# An antibody against a sigma-54 factor interaction domain

The target is a sigma-54 factor interaction domain-containing protein from Methylocucumis oryzae, possibly just one domain of it. The site spans two helical stretches and the loop following each.

Target sequence: MFTVILPPLRERREDIIPLAKFFLDKHAREFGFGYQGMAQDAEQCLMAYPWPGNVRELENMMERAIVLSGGKTVEIEHLPADILEDKQTKQAPTLQQNLLDTGLNLQVEQLEKRLIQEALNKTGDNKAKAAQLLAISERSLWYKIKKYF

Starting antibody Fv: VH: DVQLQESGPSLVKPSQTLSLTCSVTGDSSSSGLWSWIRKFPGNRLEYMGYVYQSEYRYYNPSLKSRISITRDTSKNQYYLDLNSVTTEDTATYYCANGLRPYWGQGTLVTVSA VL: DIVLTQSPATLSVTPGNSVSLSCRASQSVNNYLHWYQQKSHESPRLLIKFTSESLSGIPSRFSGSGSGTDFTLSINSVETEDFGMYFCQQAKSRPPTFGGGTKLEIK

Backbone model:
């Protein structure tokens, strides 16, 4: 038996877009969705990303993109924010933003948004149950949702 | 193959919450698009919504204020909660995963005083 | 929502004859149209996906055609096991929607 060792995706970048399109089609068909292709700027983001999770990461990203696009063109907004941040950091080395650079109020706001979103995800957007998970009143949750979203 | 089975009450009183469970068995990983669909008397089908990967949800706008779909990957189950039911919610409820050959078996839920 | 209109509502046929079931969409769904069969006391079964794509295990007498707004499910030489309800479903636009169904019954 002969074993073939394939290089990581970052070492065969010409395969990124063909594989991405293959995975988009594969998962759209499994879900029963159509889709209308992938936007050029989204393709550029895929090409610039280092793919630390290799082909598995690419497949997972494309599967998610099909669901988020809802049968329309896959756009940049359907890709994880991490892929966009990597594109930006390649332009110049900059200091990473630390907690003290943004001040107390902004850090609290970011934490509250993240926790509220996680609670809504775990409860299927059920605000009464989400308030219970967050250990706050339902009125407080509604106020924070209105304030931040 | 993936097997889907609905479970829950067959009778619910108006204004209560209808809660159903879909149990998943077979060769299903953590990925997929897990849907609820209902069939009313008279053969009208309505796509209720889905959950993807426990984090992304879509709800039919006709139900958006009343519906909640969640998933528990540790139990290989996902759930439907439909709040404030009326007799108009009497239907057979099915769970489904993507575009698979068969839905679940279906469970008839009657909303009646 | 995209409305799917199925006709006829009921279709009576003698086994051995061929039939065509119609599904019309209120706007184009491209080829994102699926066909389901539901027999009495059973769950729906996918027959045809994406307008015309066959599935493993579905008899070859079932075929689909059409595009855009007009779609047809054809059953060549109907068998007694084919009687039941047939639904079309579009998946171009959320929410996915279903037609009202065509009942195929013995003449």
């Amino acid at each position: 038996m002969f074993t073939v060792i394939l290089p990581p995706l970052r070492e065969r970048r010409e395969d990124i877009i063909p594989l991405a399109k293959f995975f988009l089609d594969k998962h759209a068909r499994e879900f029963g969705f159509g889709y209308q292709g992938m936007a050029q700027d989204a393709e550029q983001c895929l090409m610039a990303y280092p793919w630390p999770g290799n082909v598995r990461e690419l497949e997972n990203m494309m599967e998610r993109a099909i669901v988020l696009s809802g049968g329309k063109t896959v756009e940049i907004e359907h890709l994880p924010a991490d892929i966009l941040e990597d594109k930006q950091t390649k332009q110049a080395p900059t200091l990473q933003q630390n907690l003290l650079d943004t001040g107390l109020n902004l850090q609290v706001e970011q934490l509250e948004k993240r926790l509220i979103q996680e609670a809504l995800n775990k409860t299927g957007d059920n605000k009464a149950k989400a308030a219970q998970l967050l250990a706050i009143s339902e009125r407080s949750l509604w106020y924070k949702i209105k304030k931040y979203f | 193959d993936v097997q889907l089975q609905e479970s829950g009450p067959s009778l619910v009183k108006p204004s209560q919450t209808l809660s159903l469970t879909c149990s998943v068995t077979g060769d299903s990983s953590s990925s997929g698009l897990w849907s609820w669909i209902r069939k009313f008397p008279g053969n009208r089908l309505e796509y209720m919504g889905y959950v993807y990967q426990s984090e992304y949800r879509y709800y039919n706008p006709s139900l958006k204020s009343r519906i909640s779909i969640t998933r528990d990957t540790s139990k290989n189950q996902y759930y439907l909660d439909l709040n404030s039911v009326t007799t108009e919610d009497t239907a057979t409820y099915y769970c489904a995963n993507g575009l698979r050959p068969y839905w679940g078996q279906g469970t008839l839920v009657t909303v009646s005083a | 929502d995209i409305v799917l209109t199925q006709s006829p509502a009921t279709l009576s046929v003698t086994p051995g004859n061929s039939v065509s079931l119609s599904c019309r969409a209120s706007q184009s769904v491209n080829n994102y149209l699926h066909w389901y069969q539901q027999k009495s006391h059973e769950s729906p079964r996918l027959l045809i996906k994406f307008t015309s794509e066959s599935l493993s295990g579905i008899p070859s007498r079932f075929s689909g055609s059409g595009s855009g707004t007009d779609f047809t499910l054809s059953i060549n030489s109907v068998e007694t096991e084919d009687f039941g309800m047939y639904f079309c479903q579009q998946a171009k636009s959320r929410p996915p929607t279903f037609g009202g169904g065509t009942k195929l019954e013995i003449k």

Residues marked HC or LC belong to the antibody's heavy or light chain, each numbered sequentially, and unmarked residues belong to the target. All structures and binding effects here are computed predictions, not measurements.

One part of the site runs from A28 to Q36, where F31 and F33 alternate with glycines. The other runs from E63 to G71 and presents charged E63 and R64 alongside hydrophobic V67 and L68. Each design is made from, and compared with, the best so far, called the baseline.

## The hydrophobic patch and its rim

The first design makes the change HC L33F in CDR-H1, where the leucine rests against target F31, F33 and V67. For this variant, the interface is predicted to bind far worse. No reliable pose emerges, so the cause can only be inferred: a rigid ring may suit this patch less well than the smaller, branched leucine.

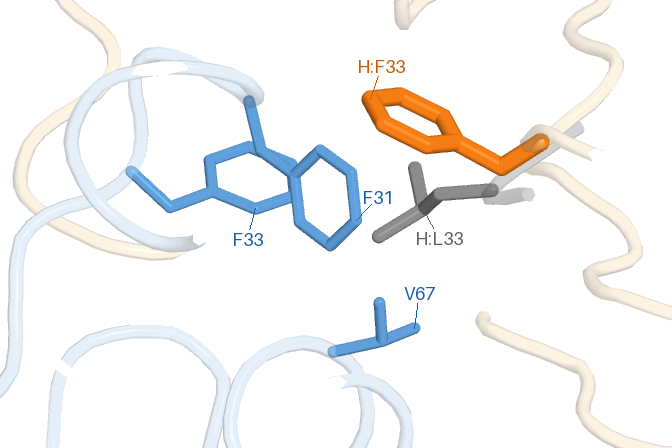
HC L33F beside target F31, F33 and V67, with the old side chain gray, the new one orange and target residues blue. The close-ups each come from a single predicted structure, whose polar contacts are dashed; some don't hold up in repeat predictions, and the text doesn't count them.

LC K92Q replaces a CDR-L3 lysine that only grazes Q36 and G70. Predicted binding strength is higher than for the baseline. The glutamine lies just within reach of Q36 and G71, so the contacts do not explain the gain, although shedding an unpaired charge may help. This design becomes the baseline.

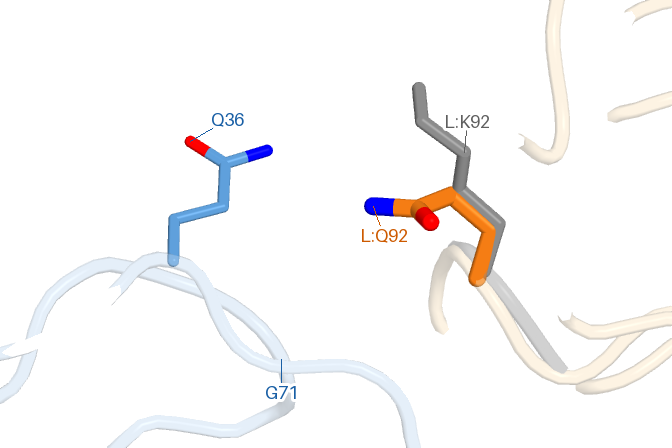
LC K92Q beside target Q36 and G71.

HC Y59F removes the hydroxyl from a CDR-H2 tyrosine that brushes G124 and D125. With this change, modelled binding holds about steady, and the baseline stays. The phenylalanine keeps a faint contact with D125, while HC Y56 shifts from V67 to R64 and HC R57 loses its hydrogen bond to the N121 backbone. The hydroxyl probably contributes little at this edge.

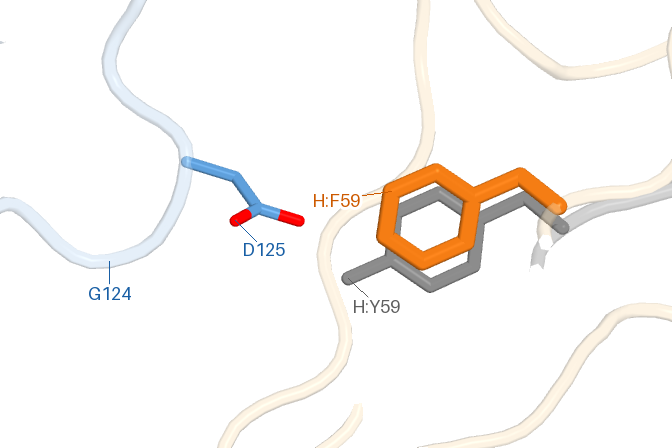
HC Y59F beside target G124 and D125.

## CDR-H2 and the surrounding loops

The next design combines HC Y52F, HC S54T, HC Y56W and LC R94H. In the baseline, HC Y52 lies against F31, E63, R64 and V67 and hydrogen-bonds to E63. HC S54 grazes N121, HC Y56 covers V67 and L68, and LC R94 meets G70.

The prediction calls binding essentially unchanged, so none of the changes is kept. HC F52 still touches F31, E63 and V67 without the hydrogen bond, and HC T54 has no stable partner. HC W56 meets R64 and L68, and LC H94 reaches F33 as well as G70. New packing may offset lost polar contacts, including the salt bridge from HC E55 to R64.

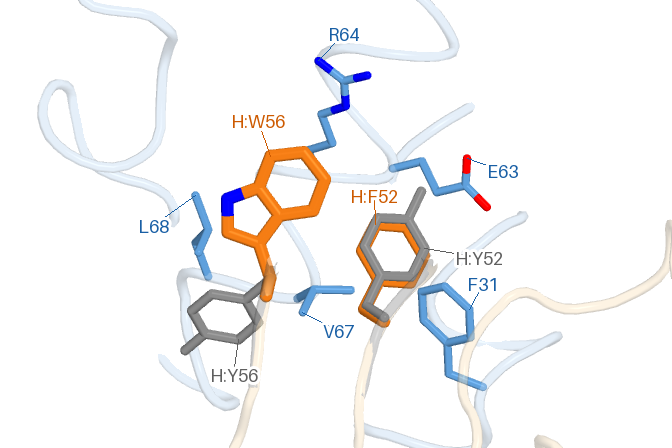
HC Y52F and HC Y56W near target F31, E63, R64, V67 and L68, with the old binder laid onto the new pose.

Another design carries HC L33K, HC Y50W, HC E55L and HC Y56N. The original leucine and tyrosines together cover F31, F33, V67 and L68, while HC E55 pairs with R64 and hydrogen-bonds through its backbone to N121. This interface is expected to bind far worse, and the model cannot place it confidently. A charge in the hydrophobic patch and added bulk beside it are plausible causes, but their effects cannot be separated.

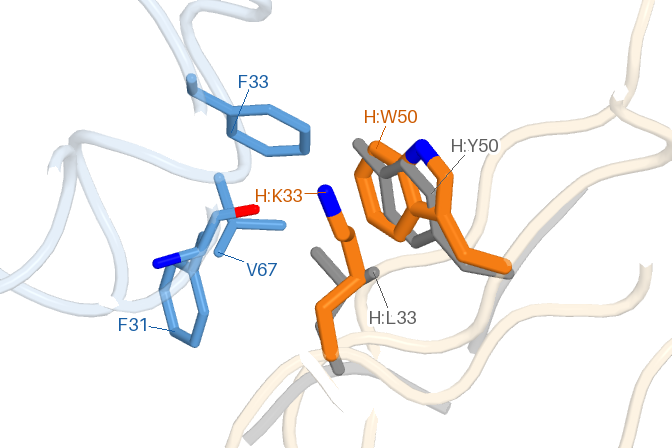
HC L33K and HC Y50W laid onto the earlier design's pose, near target F31, F33 and V67.

HC L33Y, HC S54D, HC L99G and LC Y32L come next. HC L33 sits on the hydrophobic patch and HC S54 near N121. HC L99, in CDR-H3, touches G32 and shares a backbone hydrogen bond with E30, while LC Y32 lies over F33 and G34.

Computed binding strength is lower than for the baseline. HC Y33 hydrogen-bonds to the F31 backbone but leaves V67, and HC D54 finds no steady contact. HC G99 only skims E30 to G32, and LC L32 retains just G34. Thinner coverage of the site may outweigh the new hydrogen bonding.

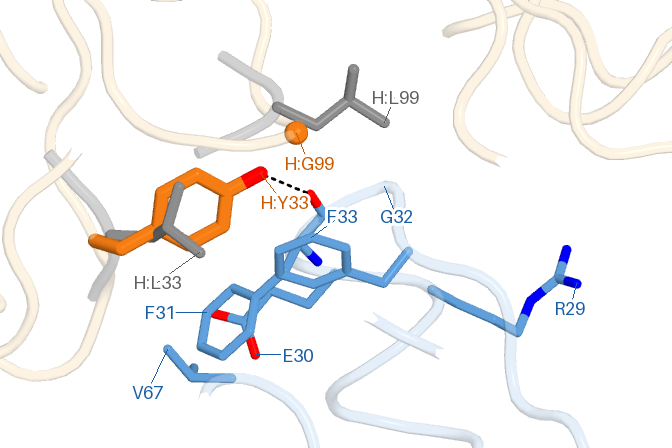
HC L33Y and HC L99G beside target R29 to F33 and V67.

The following design makes the changes HC Y50T, HC Y52K, HC Y59N and LC F50L. The old HC Y50 contacts F33 and V67, HC Y52 spans F31 and the E63 helix, HC Y59 brushes the rim, and LC F50 touches R29 and G32.

With these changes, predicted binding weakens sharply. HC T50 and HC N59 make no lasting contact, HC K52 keeps F31 and V67, and LC L50 keeps only R29. Removing so much aromatic surface probably costs packing, though no single change can be blamed.

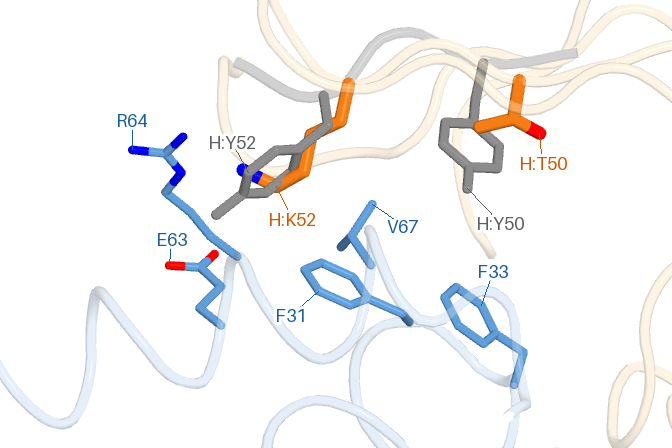
HC Y52K and HC Y50T beside target F31, F33, E63, R64 and V67.

HC Y52K alone replaces the ring that contacts F31, R64 and V67 and hydrogen-bonds to E63. The model judges binding weakened relative to the baseline. The lysine forms a salt bridge with E63 and still touches F31 and V67, but R64 loses both this contact and its salt bridge to HC E55. An ion pair apparently does not replace a broad ring on this partly hydrophobic surface.

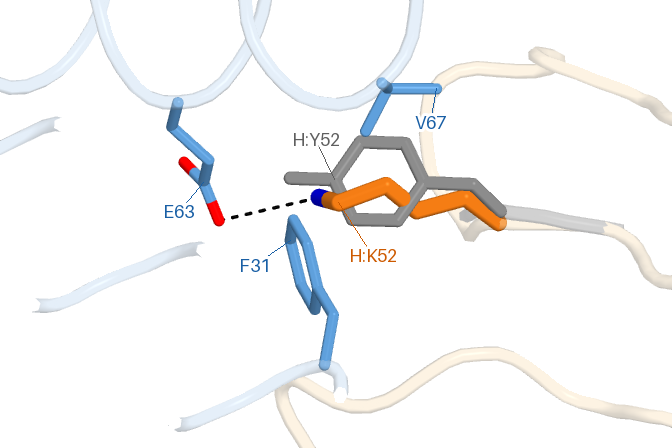
HC Y52K near target F31, E63 and V67, with the old binder laid onto the new pose.

HC Y50R exchanges the tyrosine resting on F33 and V67 for arginine. The resulting interface is predicted to bind far worse. There is no dependable pose to inspect, but burying a charge against nonpolar side chains is likely to be costly.

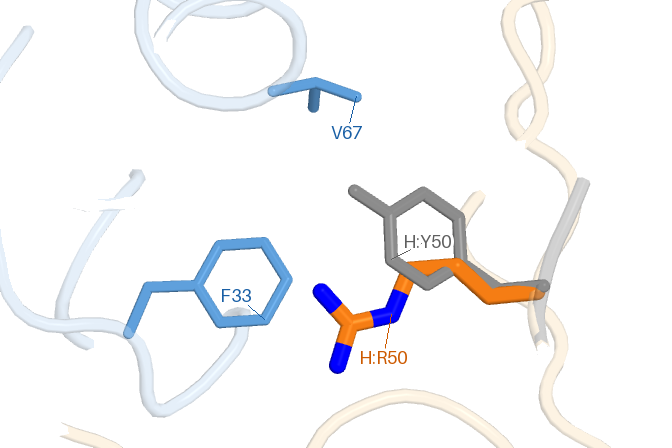
HC Y50R laid onto the earlier design's pose, near target F33 and V67.

## The light chain and the loop around target F33

The next design joins HC L33Y and HC L99N with LC A91Y and LC R94Y. The two leucines contact the hydrophobic patch and the E30 to G32 stretch, respectively. LC A91 touches F33 and shares a backbone hydrogen bond with G34, and LC R94 meets G70.

Expected binding strength is far lower than for the baseline. HC Y33 and LC Y94 hydrogen-bond to the backbones of F31 and G32, respectively, LC Y91 adds contact with G32, and HC N99 rests on F31. However, the bonds from HC position 99 to E30 and from LC H34 to G32 disappear, and V67 loses packing. The added rings may displace their neighbors.

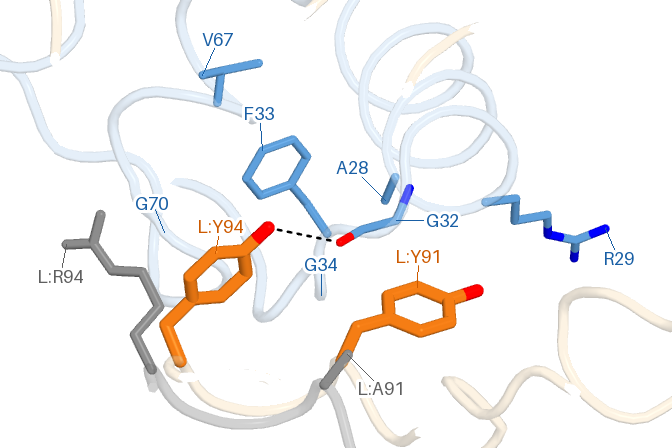
LC A91Y and LC R94Y beside target A28, R29, G32 to G34, V67 and G70.

HC E55H, LC H34Y, LC F50D and LC Q92L form another design. Beforehand, HC E55 pairs with R64, LC H34 hydrogen-bonds to the G32 backbone, LC F50 covers R29 and G32, and LC Q92 grazes Q36 and G71.

With this set, computed binding weakens greatly. LC D50 gains a salt bridge to R29 and LC L92 settles against G34, but HC H55 and LC Y34 merely brush K122 and G32, respectively. The lost pairing with R64 and looser hold on G32 may together exceed the gains.

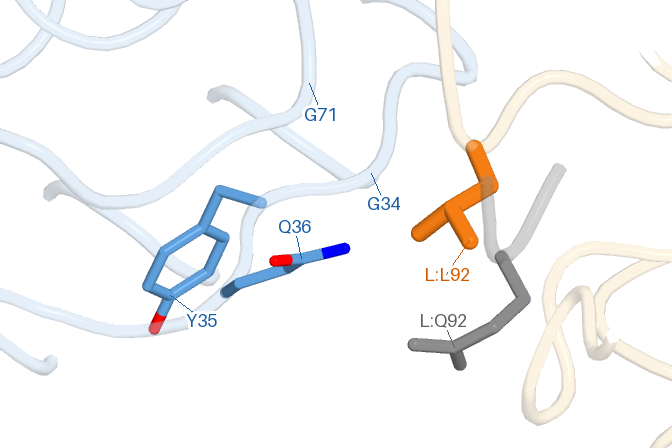
LC Q92L beside target G34, Y35, Q36 and G71.

A further design carries HC R57T, HC L99E, LC A91G and LC R94L. HC R57 hydrogen-bonds to N121 and touches G124, HC L99 meets E30 and G32, LC A91 meets F33 and G34, and LC R94 lies on G70. The prediction rates binding as much weakened, with no trustworthy pose. Repulsion between HC E99 and target E30 is one possibility among several.

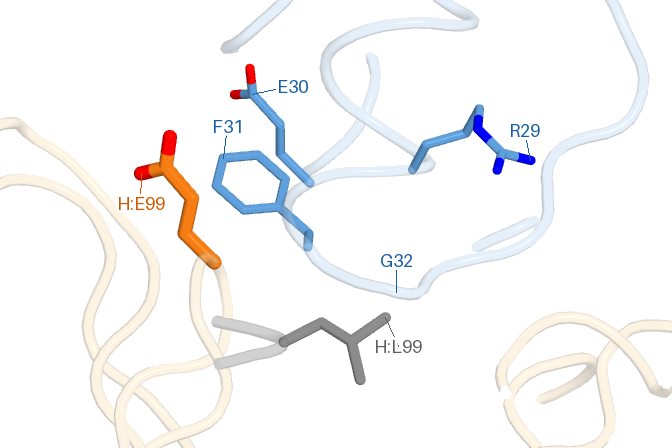
HC L99E laid onto the earlier design's pose, near target R29 to G32.

LC A91Q lengthens the alanine that touches F33 and bonds through its backbone to G34. For this variant, the interface is predicted to bind about the same, so the baseline stands. The glutamine preserves both contacts, touches G32 and hydrogen-bonds to the F31 backbone, while HC R57 loses packing against N121. The cost of stripping water from the amide may cancel the new bond.

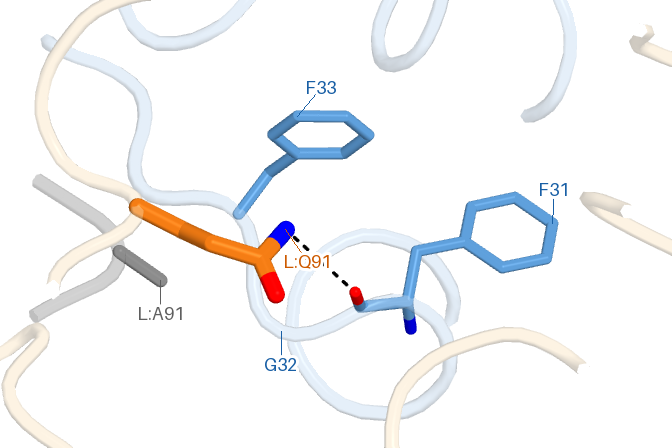
LC A91Q beside target F31, G32 and F33.

HC S54L, HC Y56I, LC Y32W and LC A91G are then made together. HC S54 grazes N121, HC Y56 covers V67 and L68, and LC Y32 and LC A91 each contact F33 and G34.

Modelled binding strength is higher than for the baseline, and all four changes are carried forward. LC W32 spreads across A28, R29, G32, F33 and G34, and LC G91 keeps the backbone bond to G34. HC I56 meets R64 and L68, while HC L54 has no steady partner. LC Q92 gains a hydrogen bond to the G71 backbone, although HC R57 and LC H34 lose theirs to the N121 and G32 backbones. The broad indole plausibly suits a surface left open by glycines, but its contribution is not isolated.

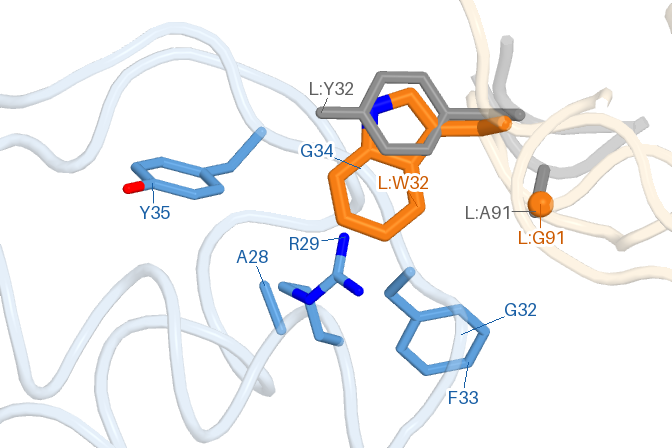
LC Y32W and LC A91G beside target A28, R29 and G32 to Y35.

LC P96L replaces a CDR-L3 proline lying against F33. With this change, predicted binding holds roughly steady, and the proline stays. The leucine only skims F33, and HC Y50 also loses its packing there. The contacts do not explain why these losses cost so little.

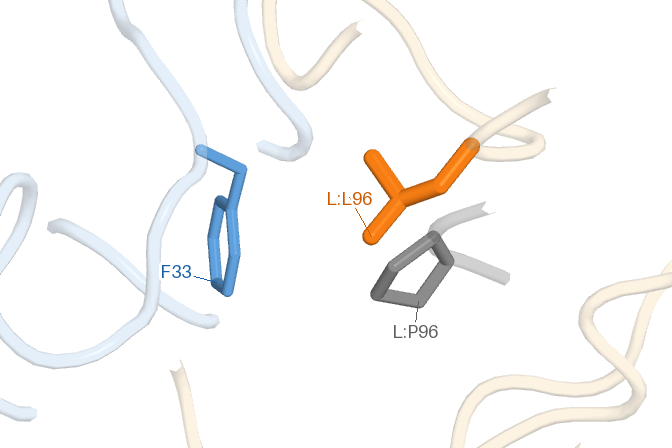
LC P96L beside target F33.

## The interface as a whole

The best design carries HC S54L, HC Y56I, LC Y32W, LC A91G and LC K92Q. It is predicted to bind far better than the starting antibody, with moderate confidence in the modelled interface.

Final sequence: VH: DVQLQESGPSLVKPSQTLSLTCSVTGDSSSSGLWSWIRKFPGNRLEYMGYVYQLEIRYYNPSLKSRISITRDTSKNQYYLDLNSVTTEDTATYYCANGLRPYWGQGTLVTVSA VL: DIVLTQSPATLSVTPGNSVSLSCRASQSVNNWLHWYQQKSHESPRLLIKFTSESLSGIPSRFSGSGSGTDFTLSINSVETEDFGMYFCQQGQSRPPTFGGGTKLEIK

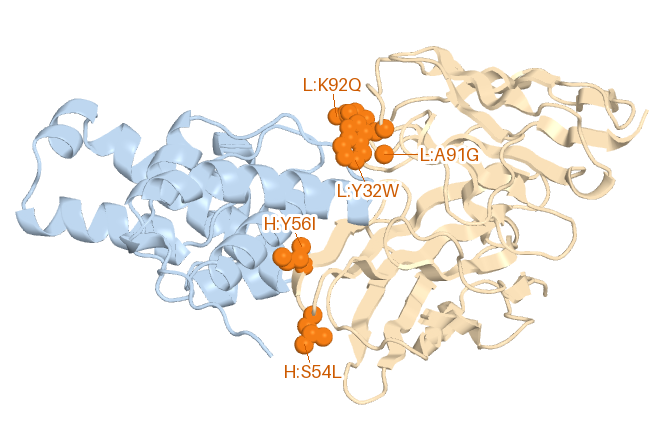
The final complex, with the target pale blue, the binder pale orange and side chains that differ from the start as orange spheres.

The predictions favor a hydrophobic center over F31, F33 and V67, built from leucine at HC 33, tyrosine at HC 50 and an aromatic ring at HC 52. Along A28 to G34, they favor tryptophan at LC 32 with glycine at LC 91, at least when accompanied by HC L54 and HC I56. At LC 92, they prefer neutral glutamine to lysine. The best model also retains backbone hydrogen bonds from HC L99 to E30 and LC G91 to G34, with LC F50 packing against R29 and LC E53 pairing with its charge.

The predictions argue against an aromatic ring at HC 33, positive charge at HC 50 or HC 52, and removing several interface rings at once. Extra hydrogen bonds and salt bridges do not reliably improve predicted binding, so they are best sought where the central packing can stay intact.